# Mutating a minibinder against an Acinetobacter lipoprotein

The surface covered by this binder, on a lipoprotein from Acinetobacter, centred on the exposed edge of a beta strand. Beside it ran a helix bearing both hydrophobic and polar side chains. The target's greasy N-terminal segment, its C-terminal tail and a separate, mostly nonpolar patch completed the site.

Target sequence: MKKILGLTILISSSCTFAASNEGIEQGIRSYSLLHGVNTAEANKALFLEANRDSALDAIEEEFKGRIAGIYIENLPTYKIVVRVKGYGQNEKRNIVVGNAISKGDLPIDIQYGTKESREEAISQINKALKLVKNYFYTIQTVSYNEKNGNIVVEVKGKSTVKNLKKVDEIQSLWNNPNLPIEIKFVSWSIKPL

Starting binder, 63 residues: MNNIGKLVLGDMSKEEALKIYKRLKEKYLKGEPEYQLFKKIEYKEENIDGEIYQIIELERKLQ

Backbone model:
Amino acid sequence: MKKILGLTILISSSCTFAASNEGIEQGIRSYSLLHGVNTAEANKALFLEANRDSALDAIEEEFKGRIAGIYIENLPTYKIVVRVKGYGQNEKRNIVVGNAISKGDLPIDIQYGTKESREEAISQINKALKLVKNYFYTIQTVSYNEKNGNIVVEVKGKSTVKNLKKVDEIQSLWNNPNLPIEIKFVSWSIKPL
Amino acid sequence: MNNIGKLVLGDMSKEEALKIYKRLKEKYLKGEPEYQLFKKIEYKEENIDGEIYQIIELERKLQ
Repeated sequence: MKKILGLTILISSSCTFAASNEGIEQGIRSYSLLHGVNTAEANKALFLEANRDSALDAIEEEFKGRIAGIYIENLPTYKIVVRVKGYGQNEKRNIVVGNAISKGDLPIDIQYGTKESREEAISQINKALKLVKNYFYTIQTVSYNEKNGNIVVEVKGKSTVKNLKKVDEIQSLWNNPNLPIEIKFVSWSIKPL
Repeated sequence: MNNIGKLVLGDMSKEEALKIYKRLKEKYLKGEPEYQLFKKIEYKEENIDGEIYQIIELERKLQ
């Protein structure tokens, strides 16, 4: 198994297909198989995905500076979830997307109550990296997970008792319940070509 | 935006890190499907606690 580039871990997350008829049909089958939905629901979901940008742009502008994360829920049906910093009543919206010939309703859930924006979280990535490097020198990636609202650090190694004790110490020192650190042990490392 | 992150190339020379960056960027700009998951791929050096790190910053499209 080649674990050559850091992009290998990022490529596994979704299937992208060309807009030809064959590509669209393969995309529908792949989505249907991946998520366990029928082809009608898969086709609807892929249409919404292809036409969501104007709705996302509007959301980004409305909540500018307060977005904590945006992510997709594929089940039971395709929807977008927007996490927002600050107090508010959670909302469910439907935004019409598409063109004059083909339209769909894009469900968008707005969830308030998060303490930090994604910008505030991202600004802490280097502080998190600095802390973790005191315990592990084999750090491969550090990232912000917009769905869970946590910093994820991938470290080459195994989840031994010794390593898990280091994780506990890191989490104790980090001591920020609004932006947890998750350490994942991986068997691969980033390598030159 | 889902998963904004950094590839940390700390054990590599700058030359090695730039080779990785150039190849990733070329595939992204060519439109290769696997690399269309990203909307930003940037190279930078970062000083973290007095140590210089070779970093590739990635922003993934919404997934």

All structures here were computed, and each effect on binding was judged from a model's assessment of the predicted interface, with nothing measured.

In the starting model, the binder's first strand lay along the target's strand edge, with binder Ile4, Lys6 and Val8 making backbone hydrogen bonds to target Tyr144, Val142 and Gln140. The binder's helix reached the target's tail and N-terminal segment, while binder Leu62 occupied the nonpolar patch. A script made each new design by mutating the incumbent, meaning the best design so far.

1. I4F was predicted to bind far more tightly than the start. Ile4, on the binder's first strand, had rested against target Ile122. Phenylalanine kept that contact and the backbone hydrogen bond to target Tyr144, and also reached Ile125, a turn further along the target helix. The larger ring probably covered this hydrophobic face more completely. This design became the incumbent.

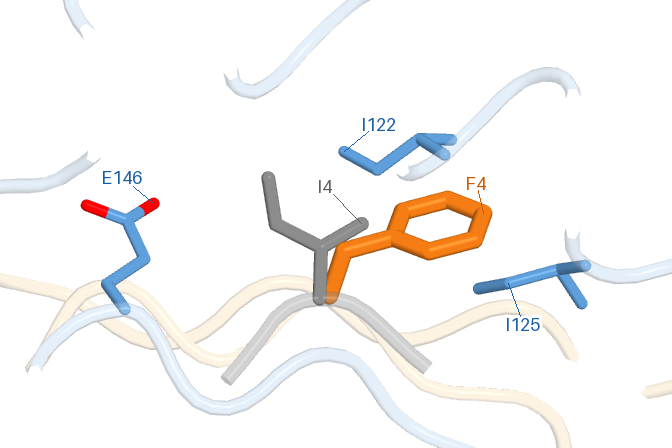
I4F beside target Ile122, Ile125 and Glu146, with the old side chain in gray, the new one in orange and target residues in blue. Each close-up shows one of several predicted models, with close polar atoms joined by dashes; some don't hold up in repeat predictions, and the text doesn't count them.

2. I48N ranked far worse than the incumbent. Ile48, on the binder's second strand, had leaned on target Leu129 and Lys130, and with asparagine there the binder could not be placed reliably. A polar amide is presumably a poor partner for a leucine and the hydrocarbon stem of a lysine. Ile48 stayed.

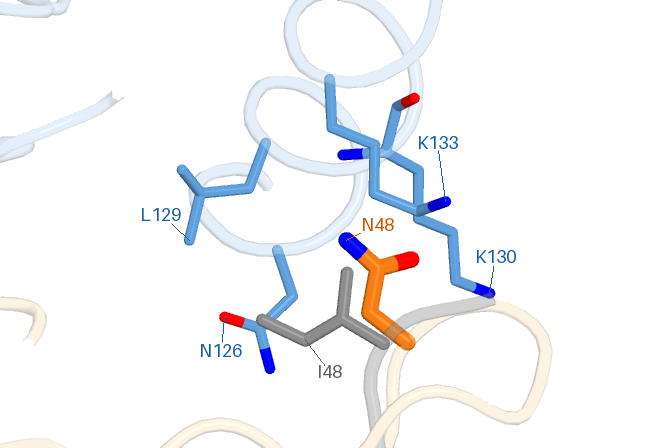
I48N overlaid on the incumbent's pose, with target Asn126, Leu129, Lys130 and Lys133.

3. E34L was expected to leave affinity about the same. Glu34, in a binder loop, had only grazed target Ile11. Leucine settled against it, and binder Arg60 picked up a hydrogen bond to target Ser13. Although leucine suits such a nonpolar neighbour, the added contacts brought no clear advantage, and the mutation was not kept.

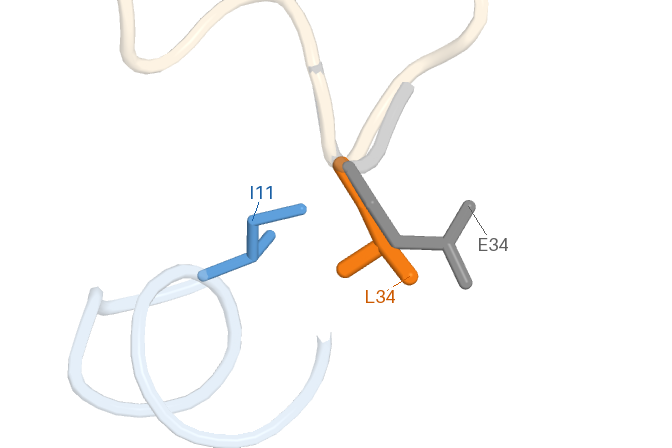
E34L next to target Ile11.

4. With L9A, the design was expected to be a much weaker binder. Leu9, just past the binder's first strand, had lain against Ile190 in the target's tail, whereas alanine found no lasting contact. The binder shifted, its Val8 lost its packing against target Gln140, and its Asp11 formed a salt bridge with target Lys191. That ion pair apparently could not replace the leucine's hydrophobic support, and Leu9 was retained.

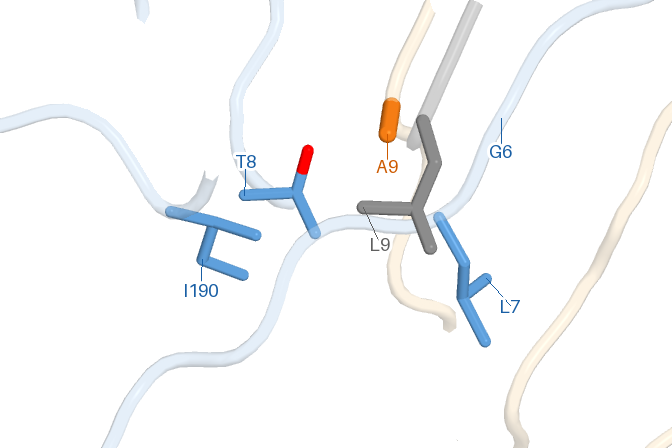
L9A with target Gly6, Leu7, Thr8 and Ile190.

5. Q63R ranked level with the incumbent. The binder's last residue had only brushed target Ser12, Ser14 and Ile72, and as arginine it hydrogen-bonded to target Ser13. Elsewhere, binder Ile20 met target Ile4 and binder Tyr28 met target Ile11. A hydrogen bond at a chain end may be worth little, since water competes for it. The incumbent stood.

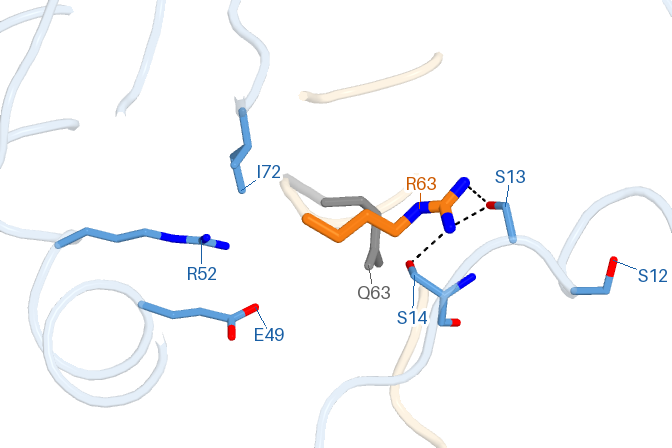
Q63R among target Ser12, Ser13, Ser14 and Ile72.

6. L58N was predicted to be very harmful. From the binder's third strand, Leu58 had pressed against target Leu10. Asparagine held no consistent contact with the target, and the binder moved out of its earlier position. The likely cause was the replacement of a leucine pairing with a polar group that offered Leu10 little. The mutation was dropped.

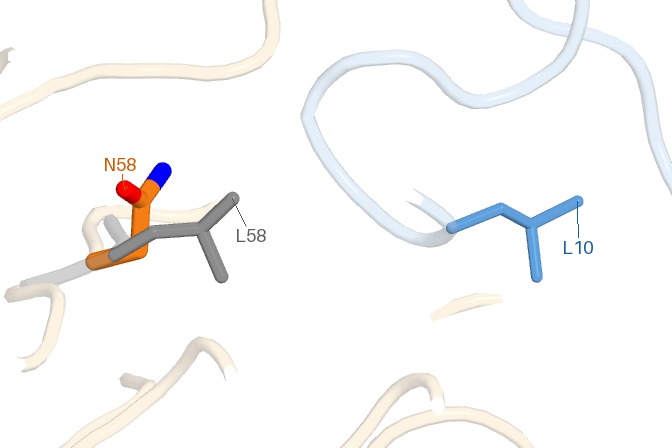
L58N beside target Leu10.

7. F38M/E51L was expected to reduce affinity sharply. Binder Phe38, in a loop, had sat against target Ile11, while Glu51 on the third strand had only skimmed target Lys133. The double mutant gave no trustworthy model of the complex. Losing either the rigid ring or the negative charge near the lysine could have mattered, and their effects could not be separated. Neither mutation was kept.

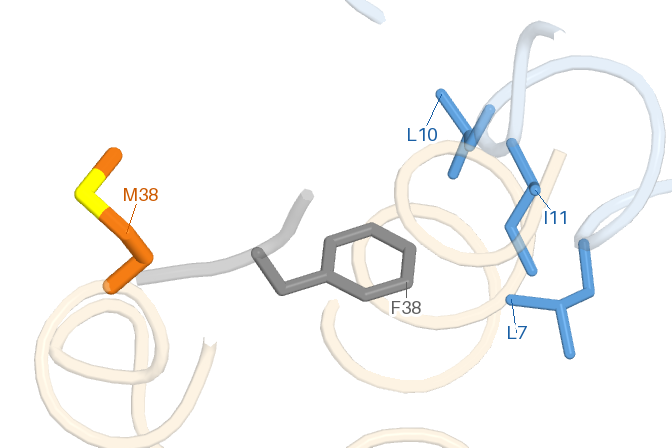
F38M overlaid on the incumbent's pose, with target Leu7, Leu10 and Ile11.

8. E46S was predicted to bind much more weakly. Glu46, on the binder's second strand, had formed a hydrogen bond with Asn126 on the target helix. Serine can also make hydrogen bonds, but it maintained no contact here, probably because it was too short to span the gap. Glu46 remained.

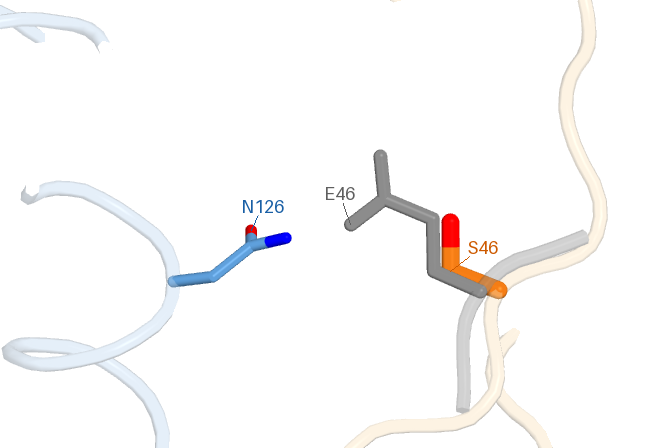
E46S near target Asn126.

9. F4K ranked far worse and was discarded. The binder's Phe4 had covered target Ile122 and Ile125, and with lysine the binder's placement became uncertain. Both isoleucine and phenylalanine had supported a defined complex, which suggests that this spot called for a hydrophobic side chain and tolerated a charge poorly.

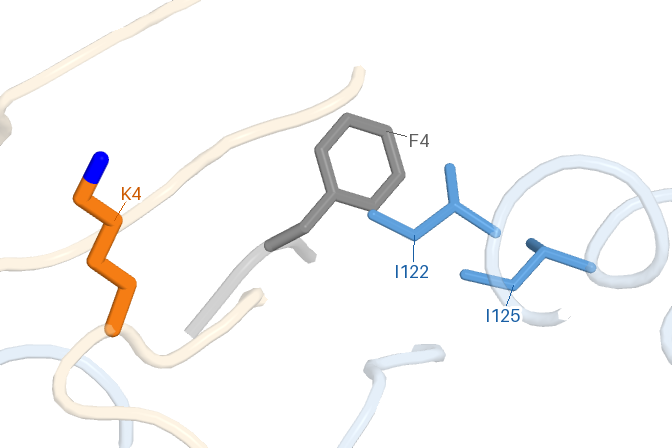
F4K overlaid on the incumbent's pose, with target Ile122 and Ile125.

10. E16R was expected to make a far weaker binder. Glu16, in the binder's helix, had rested on Pro192 of the target's tail, and the arginine variant had no dependable binding position. A longer, positive side chain may have crowded the tail or been repelled by target Lys191, though the contacts did not establish either. The incumbent was unchanged.

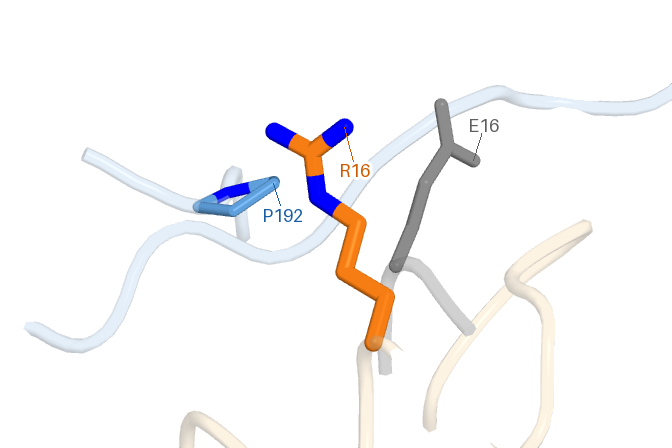
E16R beside target Pro192.

11. For L7Y, the prediction was much weaker binding. Leu7 on the binder's first strand had contacted target Ile190, and tyrosine added target Leu7, Ile9 and Thr141. Binder Asn2 and Asn3 also gained contacts with target Asn145 and Glu146. However, binder Val8, Ile20 and Ile48 lost their packing against target Gln140, Pro192 and Lys130, respectively. The bulky ring may have won local contacts at the expense of the wider fit, and it was not kept.

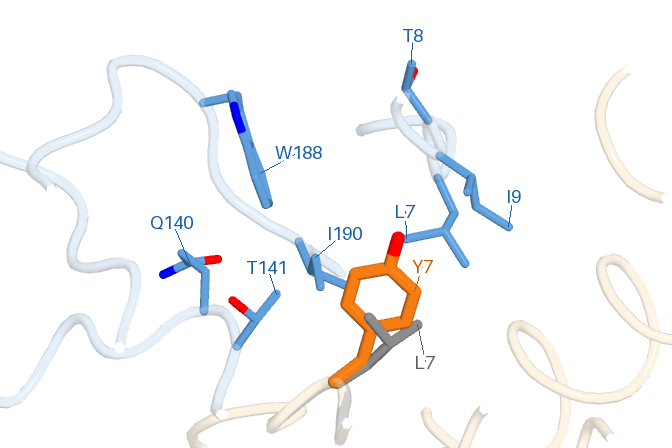
L7Y among target Leu7, Ile9, Gln140, Thr141 and Ile190.

12. N2P/Q63R was predicted to be harmless, with no real gain. Binder Asn2 had been only loosely in touch with the target, whereas proline lay against target Ser143. At the binder's other end, Arg63 hydrogen-bonded to the backbone of target Ser13 and leaned on Ser14. Binder Asn3 also engaged target Glu146, and binder Tyr28 met target Ile11. As in design 5, extra contacts at the termini seemed to count for little, and neither mutation went forward.

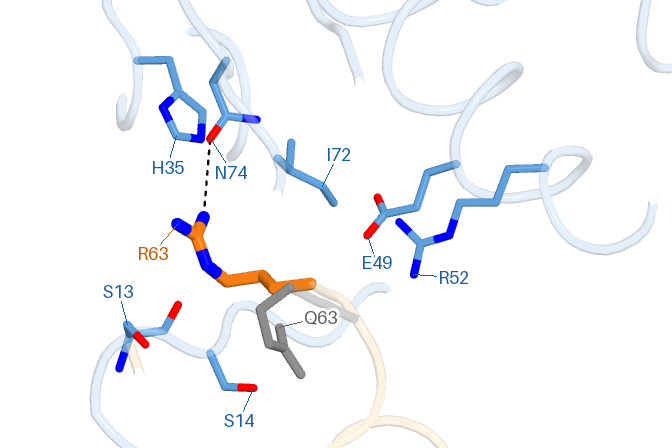
Q63R with target Ser13, Ser14, Arg52 and Ile72.

13. L7I/E46Y ranked far worse than the incumbent. Binder Leu7 had contacted target Ile190, and binder Glu46 had bonded to target Asn126, but the variant could not be positioned with confidence. Losing the glutamate would fit the result of design 8, although isoleucine's different branching could also have disturbed the first strand. Both mutations were dropped.

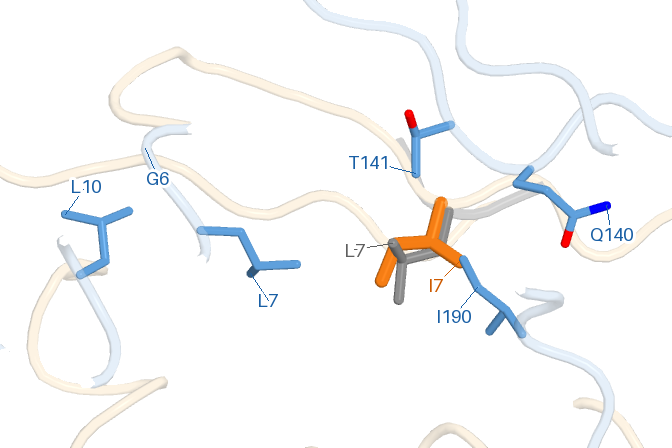
L7I with target Leu7, Leu10, Thr141 and Ile190.

14. R60V was expected to reduce affinity greatly. Arg60, on the binder's third strand, had lain along target Leu10 while hydrogen-bonding to that residue's backbone and to target Ser12. No reliable complex emerged with valine. Arginine combines a long nonpolar stem with a polar tip, and the short valine probably could not stand in for either. Arg60 stayed.

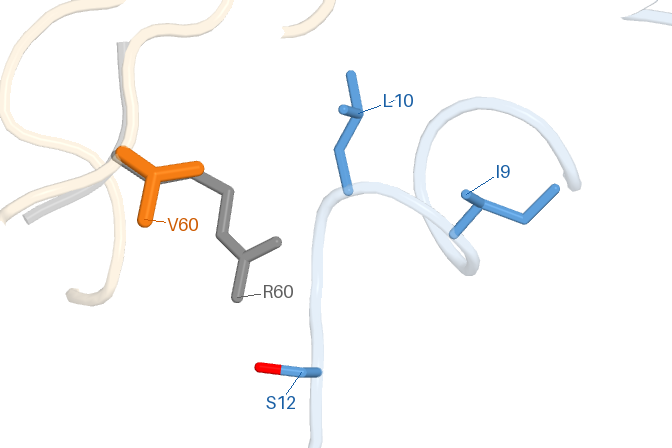
R60V overlaid on the incumbent's pose, with target Ile9, Leu10 and Ser12.

15. E16G was predicted to bind more tightly. Where the glutamate in the binder's helix had rested on target Pro192, glycine hardly reached it, so the contacts did not explain the gain. Taken with design 10, the result hints that a long, charged side chain was a burden this close to the target's tail. The incumbent now carried I4F/E16G.

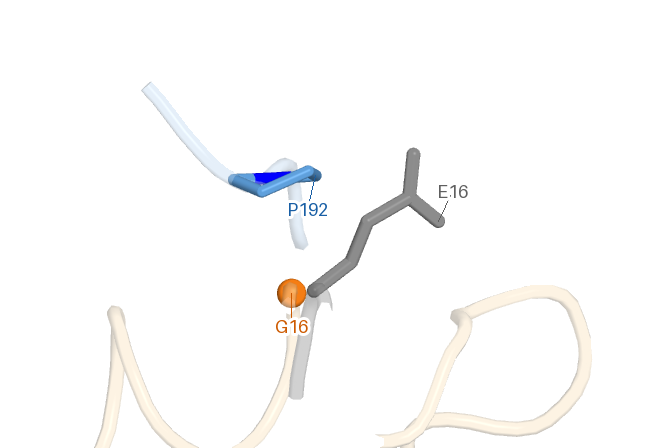
E16G beside target Pro192.

16. G16E/L62E was predicted to be very harmful, and the incumbent stood. Binder Leu62 had nestled among target Arg52, Leu56, Ile70, Tyr71 and Ile72, with its backbone hydrogen-bonded to Arg52. The variant had no well-defined binding position. G16E undid the previous gain near target Pro192, but on its own it merely restored design 1, which had formed a defined complex. That points to L62E, presumably because it put a charge into a largely hydrophobic patch.

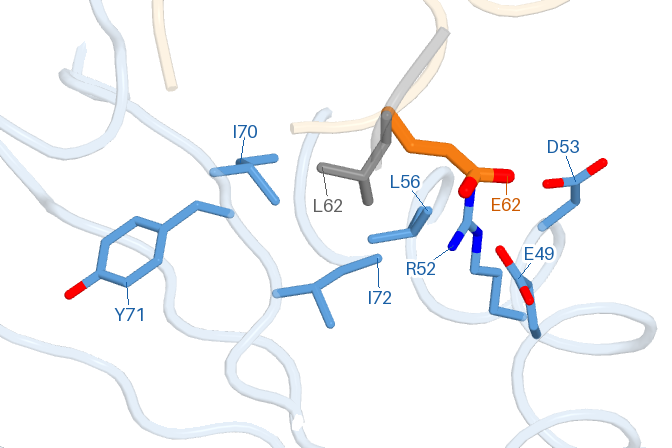
L62E overlaid on the incumbent's pose, with target Arg52, Leu56, Ile70, Tyr71 and Ile72.

17. L24G/L62P ranked worse. Leu24, in the binder's helix, had lain against target Leu7, which glycine scarcely touched. Binder Pro62 kept the backbone hydrogen bond to target Arg52 and still met Leu56 and Ile70, but no longer packed against Arg52, Tyr71 or Ile72. Binder Leu7, Ile20 and Glu34 gained contacts with the target's N-terminal segment, apparently too little to compensate. Either lost leucine could have been responsible, and both were retained.

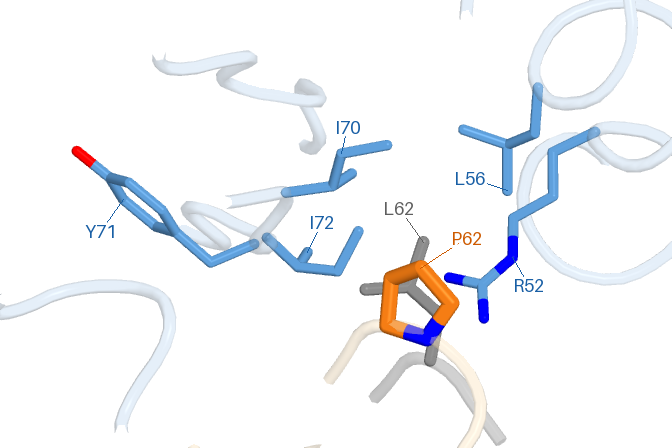
L62P among target Arg52, Leu56, Ile70, Tyr71 and Ile72.

18. L37K/Y53I was expected to enhance affinity. Leu37, in a binder loop, had made only glancing contact with target Leu10. Lysine stretched along target Ile11 and Ser12 and hydrogen-bonded to their backbone. On the binder's third strand, Ile53 rested against target Lys133 as tyrosine had, and binder Val8 gained contact with target Thr141. Pairing the lysine's amino group with backbone carbonyls is a plausible source of the gain, but neither mutation was tested alone. Both were carried forward.

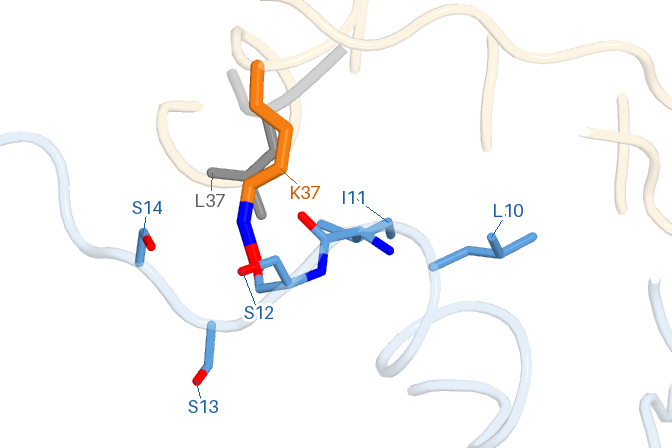
L37K with target Leu10, Ile11, Ser12, Ser13 and Ser14.

The best design overall was I4F/E16G/L37K/Y53I. It ranked far better than the start, and its interface was predicted with confidence.

Final binder: MNNFGKLVLGDMSKEGALKIYKRLKEKYLKGEPEYQKFKKIEYKEENIDGEIIQIIELERKLQ

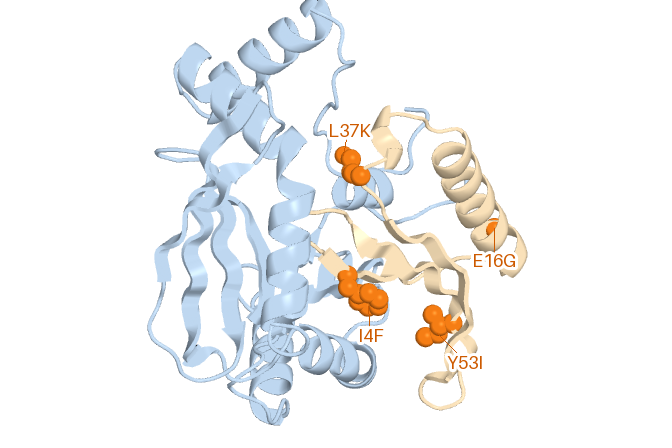
The whole final complex, with the target in pale blue, the binder in pale orange and side chains that differ from the start as orange spheres.

Against this target, the predictions favored a binder that paired with the exposed strand edge through the backbone of positions 4, 6 and 8 and surrounded that pairing with well-fitted hydrophobic side chains. Phenylalanine did best of the residues tried at binder position 4, over target Ile122 and Ile125. Leucines at binder positions 7 and 9 suited target Ile190, as did binder Leu58 on target Leu10 and binder Leu62 in the patch around target Leu56 and Ile70. Position 48 was better served by isoleucine than by a polar amide.

The favored polar residues were long enough to reach their partners: binder Glu46 to target Asn126, and binder Arg60 to the backbone of target Leu10. Binder Lys37 and Ile53 were favored as a pair, and glycine was preferred at position 16. The predictions argued against putting polar or charged groups at the hydrophobic anchors, shortening the side chains at positions 9, 46 or 60, and placing tyrosine at 7 or arginine at 16. Extra contacts at the binder's ends brought no predicted benefit.